The target is a cupin domain-containing protein from bacteria; cupins are known for their compact β-barrel fold. The binder is an antibody Fv, a heavy-chain variable domain paired with a light-chain variable domain. Residues are numbered sequentially along each chain shown, not by an antibody scheme.

Target: MKEITDGGYLELVSEFEVAGGGLVDPHSHPTHEFYYVTSGRGLMTIDGEEREIAQGDLVHIPPNLVHSLRPVSEHAPIHCFCFAVGLAGTNAVDYTNH

Starting design: VH: QVHLQQSGAELMKPGASVKISCKATGYTLTWFFMEWVKQRPGHGLEWLGEIDPKRGTVHYNEKFKGKATFTTDTSSNTAYMQLSSLTSEDSAVYYCSRMVLVTDKNYWGQGTSVTVSS VL: DIVMTQATPSIPVTPGESVSISCRSNKSLLNSGGKYLLYWFLQRPGQSPRLLIFRASDRASGVPDRFSGSGSGTAFTLRISRVEAADVGIYFCLQDLHYPLTFGAGTKLELK

The two are predicted to dock like this:
């Protein structure tokens, strides 16, 4: 298993789903994070700004901004592919829940 | 401040078509779906459908498919609904609404009255 | 389609009284996340509808606490304590569990 490297390299690659009634809890971290919506509809909140997102959207979450995601309907649970890019000069990922 | 401003009242003849506008201010139209709702006296509210302004994709209530057509013009931040082949049953007040019902933030236009007379 | 029934079309009230408005659906409104997708709107004379209650019991911002929603399954109630003149209008329930979205026919609240 390879460790995630520091200093601006690709970190974390995953796929996730948020079913109806679910929530990606508000949180932040010191990476550039990207959600690519593969299906469904969601309400994306970044730094207090809300937008609906849907299939085909690429969402950029800048470092240290509080963000959350929830599905907006029962007929379209949201599925995302996500990845993160670490910043040069940072040596640790710090997760802050809000 | 989010505001939805609809076009004015329309007096129409049977068989004609009418296009109602809904101009959004205080946010970018492509950030949220837009809903369309019909209100007739004594019949309450009927959901006509919704449009995704970013993609131009629509979901119509099957009852109104072929009657109502939704479009948007992102350069003017404006949503449109066209009603075709008007009959007296189309006489109503029509609303646009930004209804994101997973939150408490809901915005409605002021309504557009359409009267179809012979 | 999910049918929403508001059996009482009009309720006359005296200011200061409490009132309950009922809404029933022909199918459960419970979603997979354990929330009832039932919403209450008020339309005052000459105005657009305004959201009062979302997810059966959650009060929208700026709505006084004398408005409360309750219910489960297929039966839901909006309670208004200490009715005021500003509460006059038509109250609609709405479901957002399945397409098409459907409203009740409305219950008019009017002062005696």
């Amino acid at each position: 298993m390879k460790e995630i490297t520091d200093g601006g390299y690709l970190e974390l690659v995953s796929e996730f789903e948020v079913a109806g009634g679910g929530l990606v809890d508000p949180h932040s971290h010191p990476t550039h994070e990207f959600y690519y919506v593969t299906s469904g509809r969601g309400l994306m909140t970044i730094d207090g700004e809300e937008r609906e997102i849907a299939q085909g959207d690429l969402v950029h979450i800048p470092p240290n901004l509080v963000h959350s995601l929830r599905p907006v309907s029962e007929h379209a649970p949201i599925h995302c592919f996500c990845f993160a890019v670490g910043l040069a000069g940072t040596n640790a990922v710090d997760y802050t829940n809000h | 401040q989010v505001h939805l401003q609809q076009s004015g009242a329309e007096l129409m003849k049977p068989g004609a078509s009418v296009k109602i506008s809904c101009k959004a201010t205080g946010y970018t139209l492509t950030w949220f779906f837009m809903e369309w709702v019909k209100q007739r006296p004594g019949h309450g509210l009927e959901w006509l459908g919704e449009i995704d302004p970013k993609r131009g994709t629509v979901h119509y209530n099957e009852k109104f498919k072929g009657k109502a057509t939704f479009t948007t013009d992102t350069s003017s931040n404006t949503a449109y609904m066209q009603l075709s082949s008007l009959t007296s049953e189309d006489s109503a007040v029509y609303y646009c609404s930004r209804m994101v019902l997973v939150t408490d933030k809901n915005y409605w236009g002021q309504g557009t009255s359409v009267t179809v007379s012979s | 389609d999910i049918v929403m029934t508001q059996a009482t079309p009009s309720i006359p009230v005296t200011p200061g009284e409490s009132v309950s408005i009922s809404c029933r659906s022909n199918k459960s409104l419970l979603n997979s996340g354990g929330k009832y997708l039932l919403y209450w709107f008020l339309q005052r004379p000459g105005q657009s509808p305004r959201l009062l209650i979302f997810r059966a019991s959650d009060r929208a911002s700026g709505v006084p606490d004398r408005f409360s929603g309750s219910g489960s399954g297929t039966a839901f109630t909006l309670r208004i304590s200490r009715v005021e003149a500003a509460d006059v209008g038509i109250y609609f329930c709405l479901q957002d569990l399945h397409y098409p979205l459907t409203f009740g026919a409305g219950t008019k609240l009017e002062l005696k």

Structures and outcomes here are all computed, not measured: each change in binding reflects how a structure prediction model scores that variant's interface.

In the starting model, the heavy-chain covers a strand region of the target around R41 and E50 to E52. In CDR-H1, W31 lies against R51, F32 spans E50, R51 and E52, and F33 sits on R41 and E52. In CDR-H2, E50 pairs with the target's R41 and K54 with its D57, both as salt bridges. In CDR-H3, V102 rests on R70 and V72, while K105 pairs with the target's E50. The light-chain reaches the neighboring loops: N31, S32 and L97 meet E74, G33 meets G20, and Y99 contacts R41 and H75. Light-chain R55 sits near R70, a pairing of like charges. This is the first working design.

## Variant 1: CDR-H3 and CDR-L1

The edits are heavy-chain V100→I and N106→V, with light-chain K35→N. V100 only grazes the target's L43 and E52; N106 and K35 have no steady contact with it. After these edits, the binder is predicted to bind about as before, so the working design stays unchanged. I100 now rests more firmly on L43 and E52, while V106 and N35 still touch nothing. Isoleucine is slightly larger than valine, which probably explains the fuller contact, but the gain does not carry through to predicted binding.

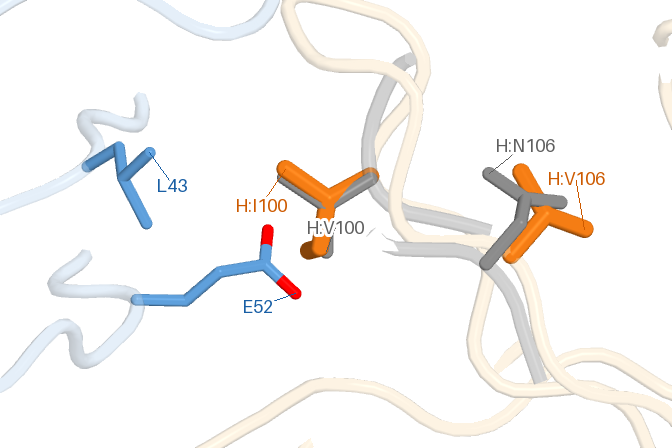
Close-up of heavy-chain V100→I and N106→V, with the old side chains in gray, the new ones in orange and the target's L43 and E52 in blue. Dashes in these pictures mark polar contacts in a single prediction; only those that persist from model to model count as bonds in the text.

## Variant 2: CDR-H1, position 33

The edit is heavy-chain F33→M. F33 lies against the target's R41 and E52, and its backbone hydrogen-bonds to E52. Predicted binding by the F33→M variant plainly trails that of the working design, which is kept. The model does not settle M33 into a trustworthy position, so its contacts cannot be read. Methionine is hydrophobic but lacks the flat aromatic ring, and that ring may be what suits the surface beside R41.

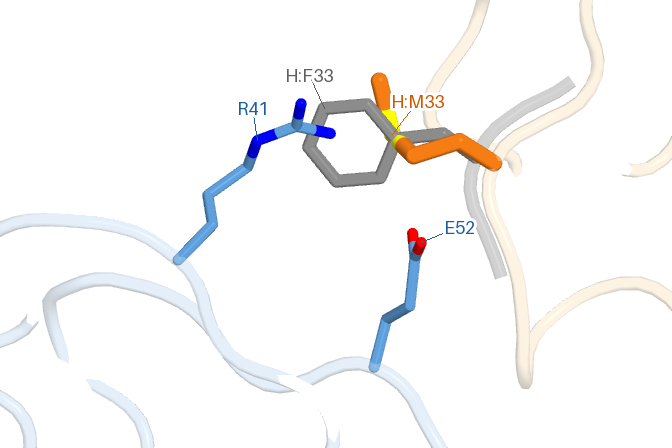
Close-up of heavy-chain F33→M beside the target's R41 and E52.

## Variant 3: CDR-H3, CDR-L1 and CDR-L3

The edits are heavy-chain V100→I, light-chain K35→N and light-chain L97→R. V100 grazes L43 and E52, K35 has no steady contact, and L97 rests on the target's E74. Relative to the working design, this trio seems, in the model, to disfavor complex formation with the target. The loss is plain, and none of the three edits is kept. None of the new residues is placed reliably. By charge alone, arginine should suit a spot beside E74, so the contacts do not explain the result, and the trio does not show which edit is responsible.

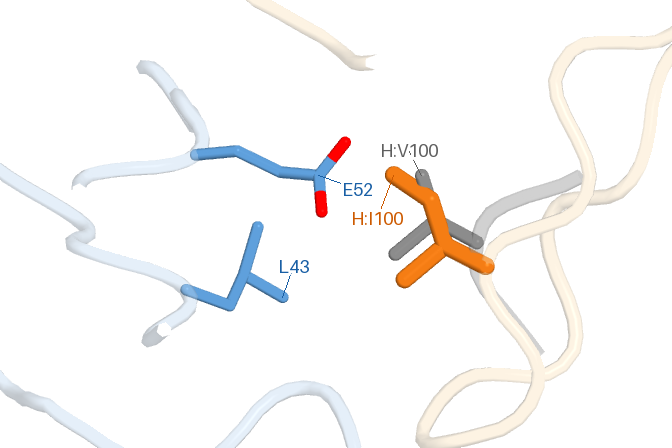
Close-up of heavy-chain V100→I beside the target's L43 and E52.

## Variant 4: CDR-L1 and CDR-L3

The edits are light-chain N31→L, G33→Y and D96→A. N31 hydrogen-bonds to the target's E74 and lies against it, G33 shares a backbone-to-backbone hydrogen bond with G20, and D96 lightly touches H75. The combined substitution is predicted to reduce affinity for the target by a large margin, and the working design stands. The model offers no dependable placement for L31, Y33 or A96. Leucine cannot replace asparagine's polar bond to E74, which may contribute, though the three edits are not separated.

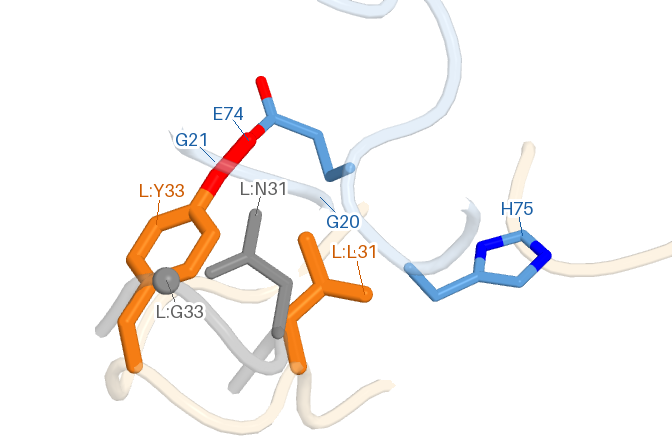
Close-up of light-chain N31→L and G33→Y beside the target's G20, G21, E74 and H75.

## Variant 5: CDR-H1, position 32

The edit is heavy-chain F32→L. F32 lies across the target's E50, R51 and E52. After F32→L, the binder likely binds more loosely, a plain predicted loss, so F32 is retained. Where L32 settles is uncertain in the model. Leucine is greasy but smaller than phenylalanine and has no ring, so it probably covers this three-residue stretch less well.

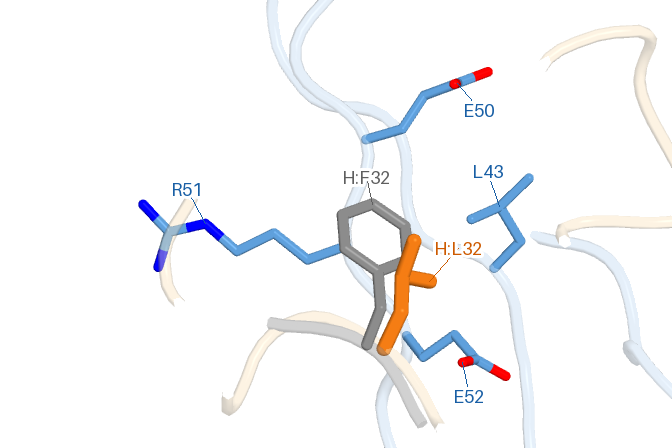
Close-up of heavy-chain F32→L, laid onto the earlier design's pose, beside the target's L43, E50, R51 and E52.

## Variant 6: CDR-H1, position 33

The edit is heavy-chain F33→Q, at the residue that covers R41 and E52 and bonds to E52 through its backbone. Predicted binding by the F33→Q variant falls far behind that of the working design, which carries on with F33. Q33 has no reliable position, so no new contacts can be claimed. Glutamine is polar and has no aromatic ring, a likely poor substitute for phenylalanine here.

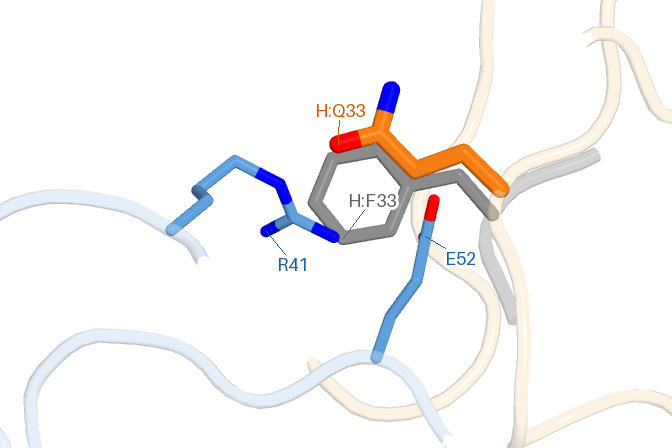
Close-up of heavy-chain F33→Q beside the target's R41 and E52.

## Variant 7: CDR-H1, positions 31 to 33

The edits are heavy-chain W31→D, F32→N and F33→W. W31 lies on the target's R51 and shares a backbone-to-backbone hydrogen bond with E52; F32 covers E50, R51 and E52; F33 covers R41 and E52. Relative to the working design, the triple edit seems, by prediction, to strongly disfavor complex formation with the target. It is not kept. The model leaves all three new residues without a firm placement. Two of the three aromatic rings are gone, which probably weakens the cover over this strand region, but the edits cannot be judged one by one.

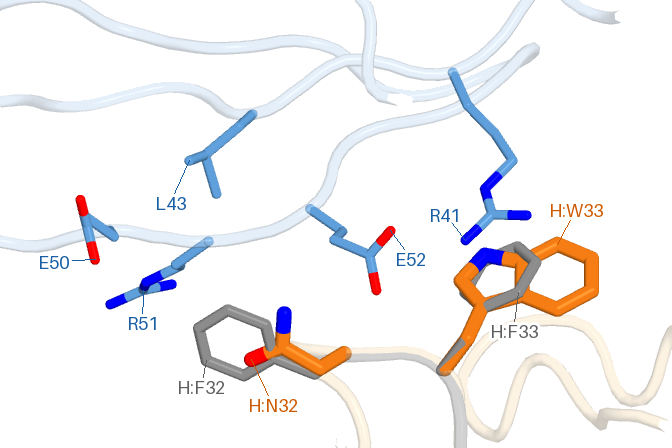
Close-up of heavy-chain F32→N and F33→W, laid onto the earlier design's pose, beside the target's R41, L43, E50, R51 and E52.

## Variant 8: CDR-H2, CDR-L1 and CDR-L3

The edits are heavy-chain D52→N, light-chain G33→K and light-chain L97→R. D52 has no steady contact, G33 shares its backbone-to-backbone hydrogen bond with G20, and L97 rests on E74. The combined substitution is predicted to enhance affinity for the target by a large margin, and all three edits enter the working design. N52 now grazes A54, and K33 lies against G21. R97 rests on H75 and hydrogen-bonds to it through both backbone and side chain. Elsewhere, heavy-chain E35 gains a salt bridge with R41, and heavy-chain R55 gains a side-chain bond to the backbone of G56. Arginine's long polar side chain plausibly helps at H75, but the three edits share the credit.

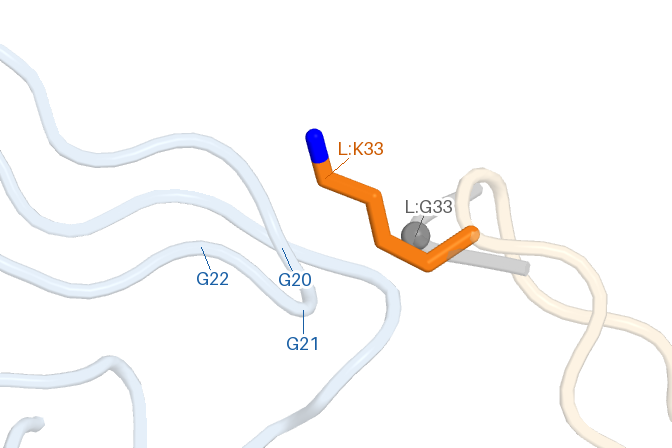
Close-up of light-chain G33→K beside the target's G20, G21 and G22.

## Variant 9: CDR-H3 and CDR-L1

The edits are heavy-chain V100→I, light-chain S32→D and light-chain K35→N. In the current model V100 rests on L43, the S32 side chain hydrogen-bonds to the backbone of G20, and K35 has no steady contact. After these edits, the binder likely binds tighter, a plain predicted gain, and all three are carried forward. I100 now sits on V72, D32 touches nothing steadily, and N35 brushes E74. Several contacts disappear elsewhere, including the salt bridge between heavy-chain E35 and R41 and a light-chain N31 bond to E74. The contacts therefore do not account for the gain.

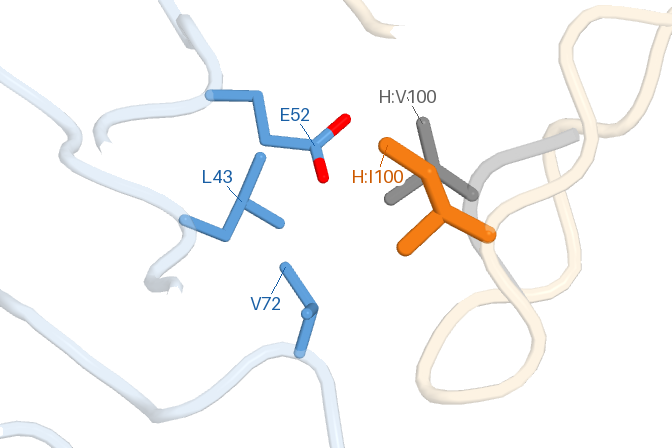
Close-up of heavy-chain V100→I beside the target's L43, E52 and V72.

## Variant 10: CDR-H2, position 52

The edit is heavy-chain N52→S. N52 only grazes the target's A54. Predicted binding by the N52→S variant trails that of the working design by a wide margin, so N52 stays. S52 makes no steady contact. Serine is shorter than asparagine and probably falls short of A54, yet so light a touch hardly explains so large a loss.

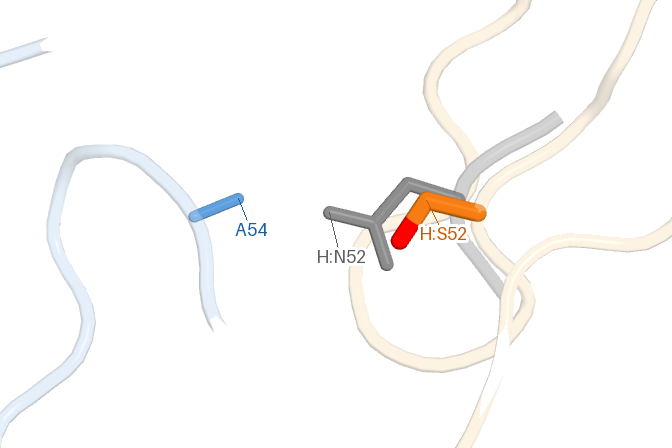
Close-up of heavy-chain N52→S beside the target's A54.

## Variant 11: CDR-H1, CDR-H3 and CDR-L1

The edits are heavy-chain W31→D and D104→G, with light-chain L37→A. W31 lies on R51 and shares a backbone-to-backbone bond with E52, D104 has no steady contact, and L37 rests on E74 and H75. Relative to the working design, this trio seems, in the model, to disfavor complex formation with the target. The loss is plain, and the edits are dropped. D31 keeps both of W31's contacts and G104 still touches nothing, but A37 reaches only E74. In CDR-H3, I100 shifts from V72 to E52, and V102 loses a backbone bond to R70. Alanine's small side chain probably accounts for the lost contact with H75, though not necessarily for the whole result.

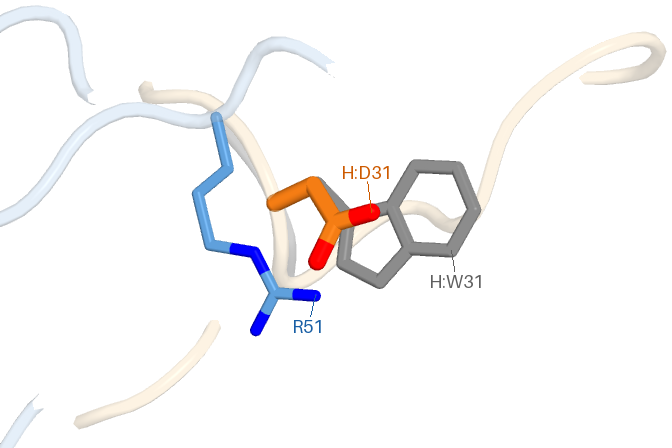
Close-up of heavy-chain W31→D beside the target's R51.

## Variant 12: CDR-H3, CDR-L1 and CDR-L3

The edits are heavy-chain K105→G, light-chain L37→I and light-chain D96→N. K105 now barely meets the target's E50, L37 rests on E74 and H75, and the D96 backbone hydrogen-bonds to H75. The combined substitution is predicted to reduce affinity for the target, and the drop is large; the working design is unchanged. None of the replacements has a position that can be trusted. Glycine has no side chain to offer E50, a possible factor, but the three effects remain tangled.

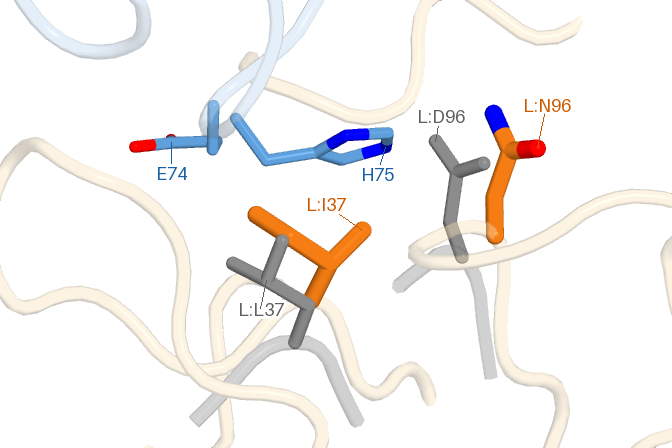
Close-up of light-chain L37→I and D96→N, laid onto the earlier design's pose, beside the target's E74 and H75.

## Variant 13: CDR-L3, position 97

The edit is light-chain R97→L, which restores the starting residue in the current background. R97 lies against the target's H75. After R97→L, the binder likely binds much more loosely, so R97 remains. L97 still rests on H75, but the backbone hydrogen bond from neighboring D96 to H75 disappears. Leucine keeps some bulk but gives up arginine's charge and polarity, which may matter at this spot.

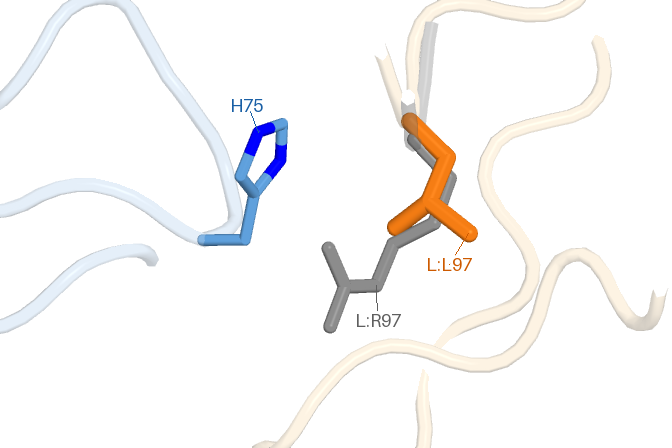
Close-up of light-chain R97→L beside the target's H75.

## Variant 14: CDR-H2 and CDR-L1

The edits are heavy-chain K54→Q, with light-chain N31→M and L37→N. K54 forms a salt bridge with the target's D57, the N31 side chain hydrogen-bonds to the backbone of E74, and L37 rests on E74 and H75. Predicted binding by this variant falls well short of that of the working design, which is kept. The model gives no clear position for any of the new residues. Glutamine is uncharged and cannot keep the salt bridge to D57, a likely part of the loss, though not an isolated one.

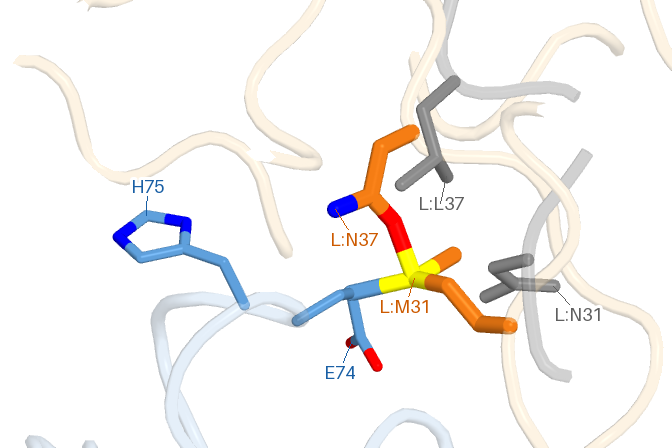
Close-up of light-chain N31→M and L37→N beside the target's E74 and H75.

## Variant 15: CDR-L3, position 99

The edit is light-chain Y99→V. Y99 met R41 and H75 in the starting design, but in the current model it has no steady contact with the target. Relative to the working design, Y99→V seems, by prediction, to favor complex formation with the target. The gain is plain, and V99 is carried forward. V99 does not touch the target steadily either, so the contacts leave the improvement unexplained.

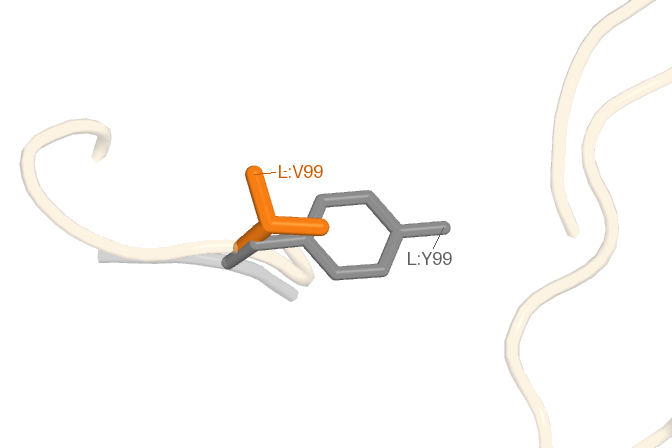
Close-up of light-chain Y99→V, with no target residue close enough to be drawn.

## Variant 16: CDR-H1, CDR-H2 and CDR-L1

The edits are heavy-chain F33→Q and K54→H, with light-chain N31→K. F33 covers R41, E52 and A54 and bonds to E52 through its backbone, K54 pairs with D57, and the N31 side chain bonds to the backbone of E74. The combined substitution is predicted to reduce affinity for the target by a large margin, and it is not adopted. All three new residues are poorly resolved in the model. Replacing F33 with glutamine again removes the aromatic ring, which probably contributes, though the other two edits may also matter.

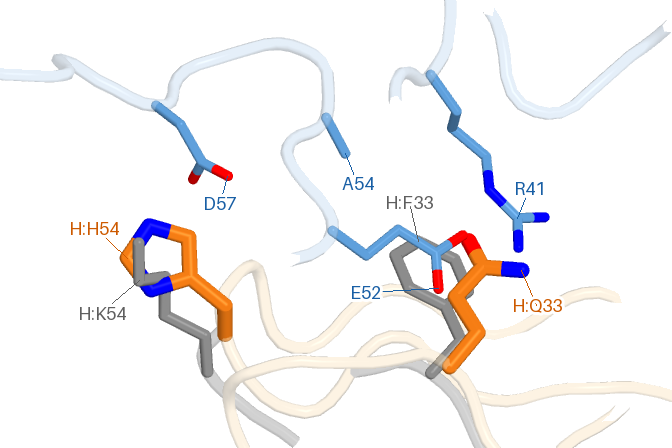
Close-up of heavy-chain F33→Q and K54→H, laid onto the earlier design's pose, beside the target's R41, E52, A54 and D57.

## The final design

The best design is the one reached with Y99→V. It carries heavy-chain D52→N and V100→I, with light-chain S32→D, G33→K, K35→N, L97→R and Y99→V. Its predicted binding is far better than that of the starting design, and its modelled interface is confident.

Final design: VH: QVHLQQSGAELMKPGASVKISCKATGYTLTWFFMEWVKQRPGHGLEWLGEINPKRGTVHYNEKFKGKATFTTDTSSNTAYMQLSSLTSEDSAVYYCSRMILVTDKNYWGQGTSVTVSS VL: DIVMTQATPSIPVTPGESVSISCRSNKSLLNDKGNYLLYWFLQRPGQSPRLLIFRASDRASGVPDRFSGSGSGTAFTLRISRVEAADVGIYFCLQDRHVPLTFGAGTKLELK

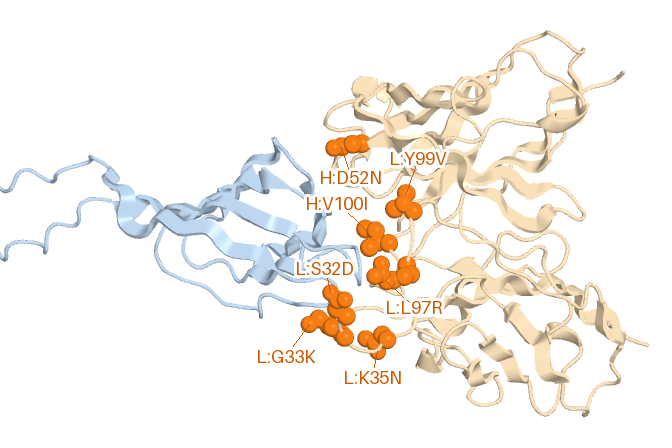
The whole final complex, with the target in pale blue, the binder in pale orange and the side chains that differ from the start as orange spheres.

## What this target wants from a binder

The predictions favor aromatic side chains at heavy-chain 32 and 33, over the target's R41 and E50 to E52. Leucine at 32 and methionine or glutamine at 33 each lose on their own. Tryptophan at 33 appears only in a losing trio, so it is not ruled out. W31 is less certain: aspartate there fails only in company, and once keeps the same contacts.

Charge matters at the edge of this patch. Heavy-chain K54 matches the target's D57, and both groups that replace it lose heavily. Heavy-chain E50 pairs with R41 throughout but is never tested. Asparagine at heavy-chain 52 is strongly favored over serine, for reasons the contacts do not show.

On the light-chain side, the predictions favor arginine at 97 against H75 in the improved background, although it arrives in a losing group when tried in the starting one. Polar N31 beside E74 and greasy L37 over E74 and H75 look worth keeping, since every group that changes them loses, but neither is tested alone. Lysine at 33 belongs to a winning group and tyrosine to a losing one.

Heavy-chain 100 seems tolerant, with isoleucine appearing in level, losing and winning groups. Light-chain V99 helps without touching the target, a reminder that contacts do not explain every gain. Above all, the predictions advise against removing the ring at heavy-chain 32 or 33, or giving up R97 once it sits on H75.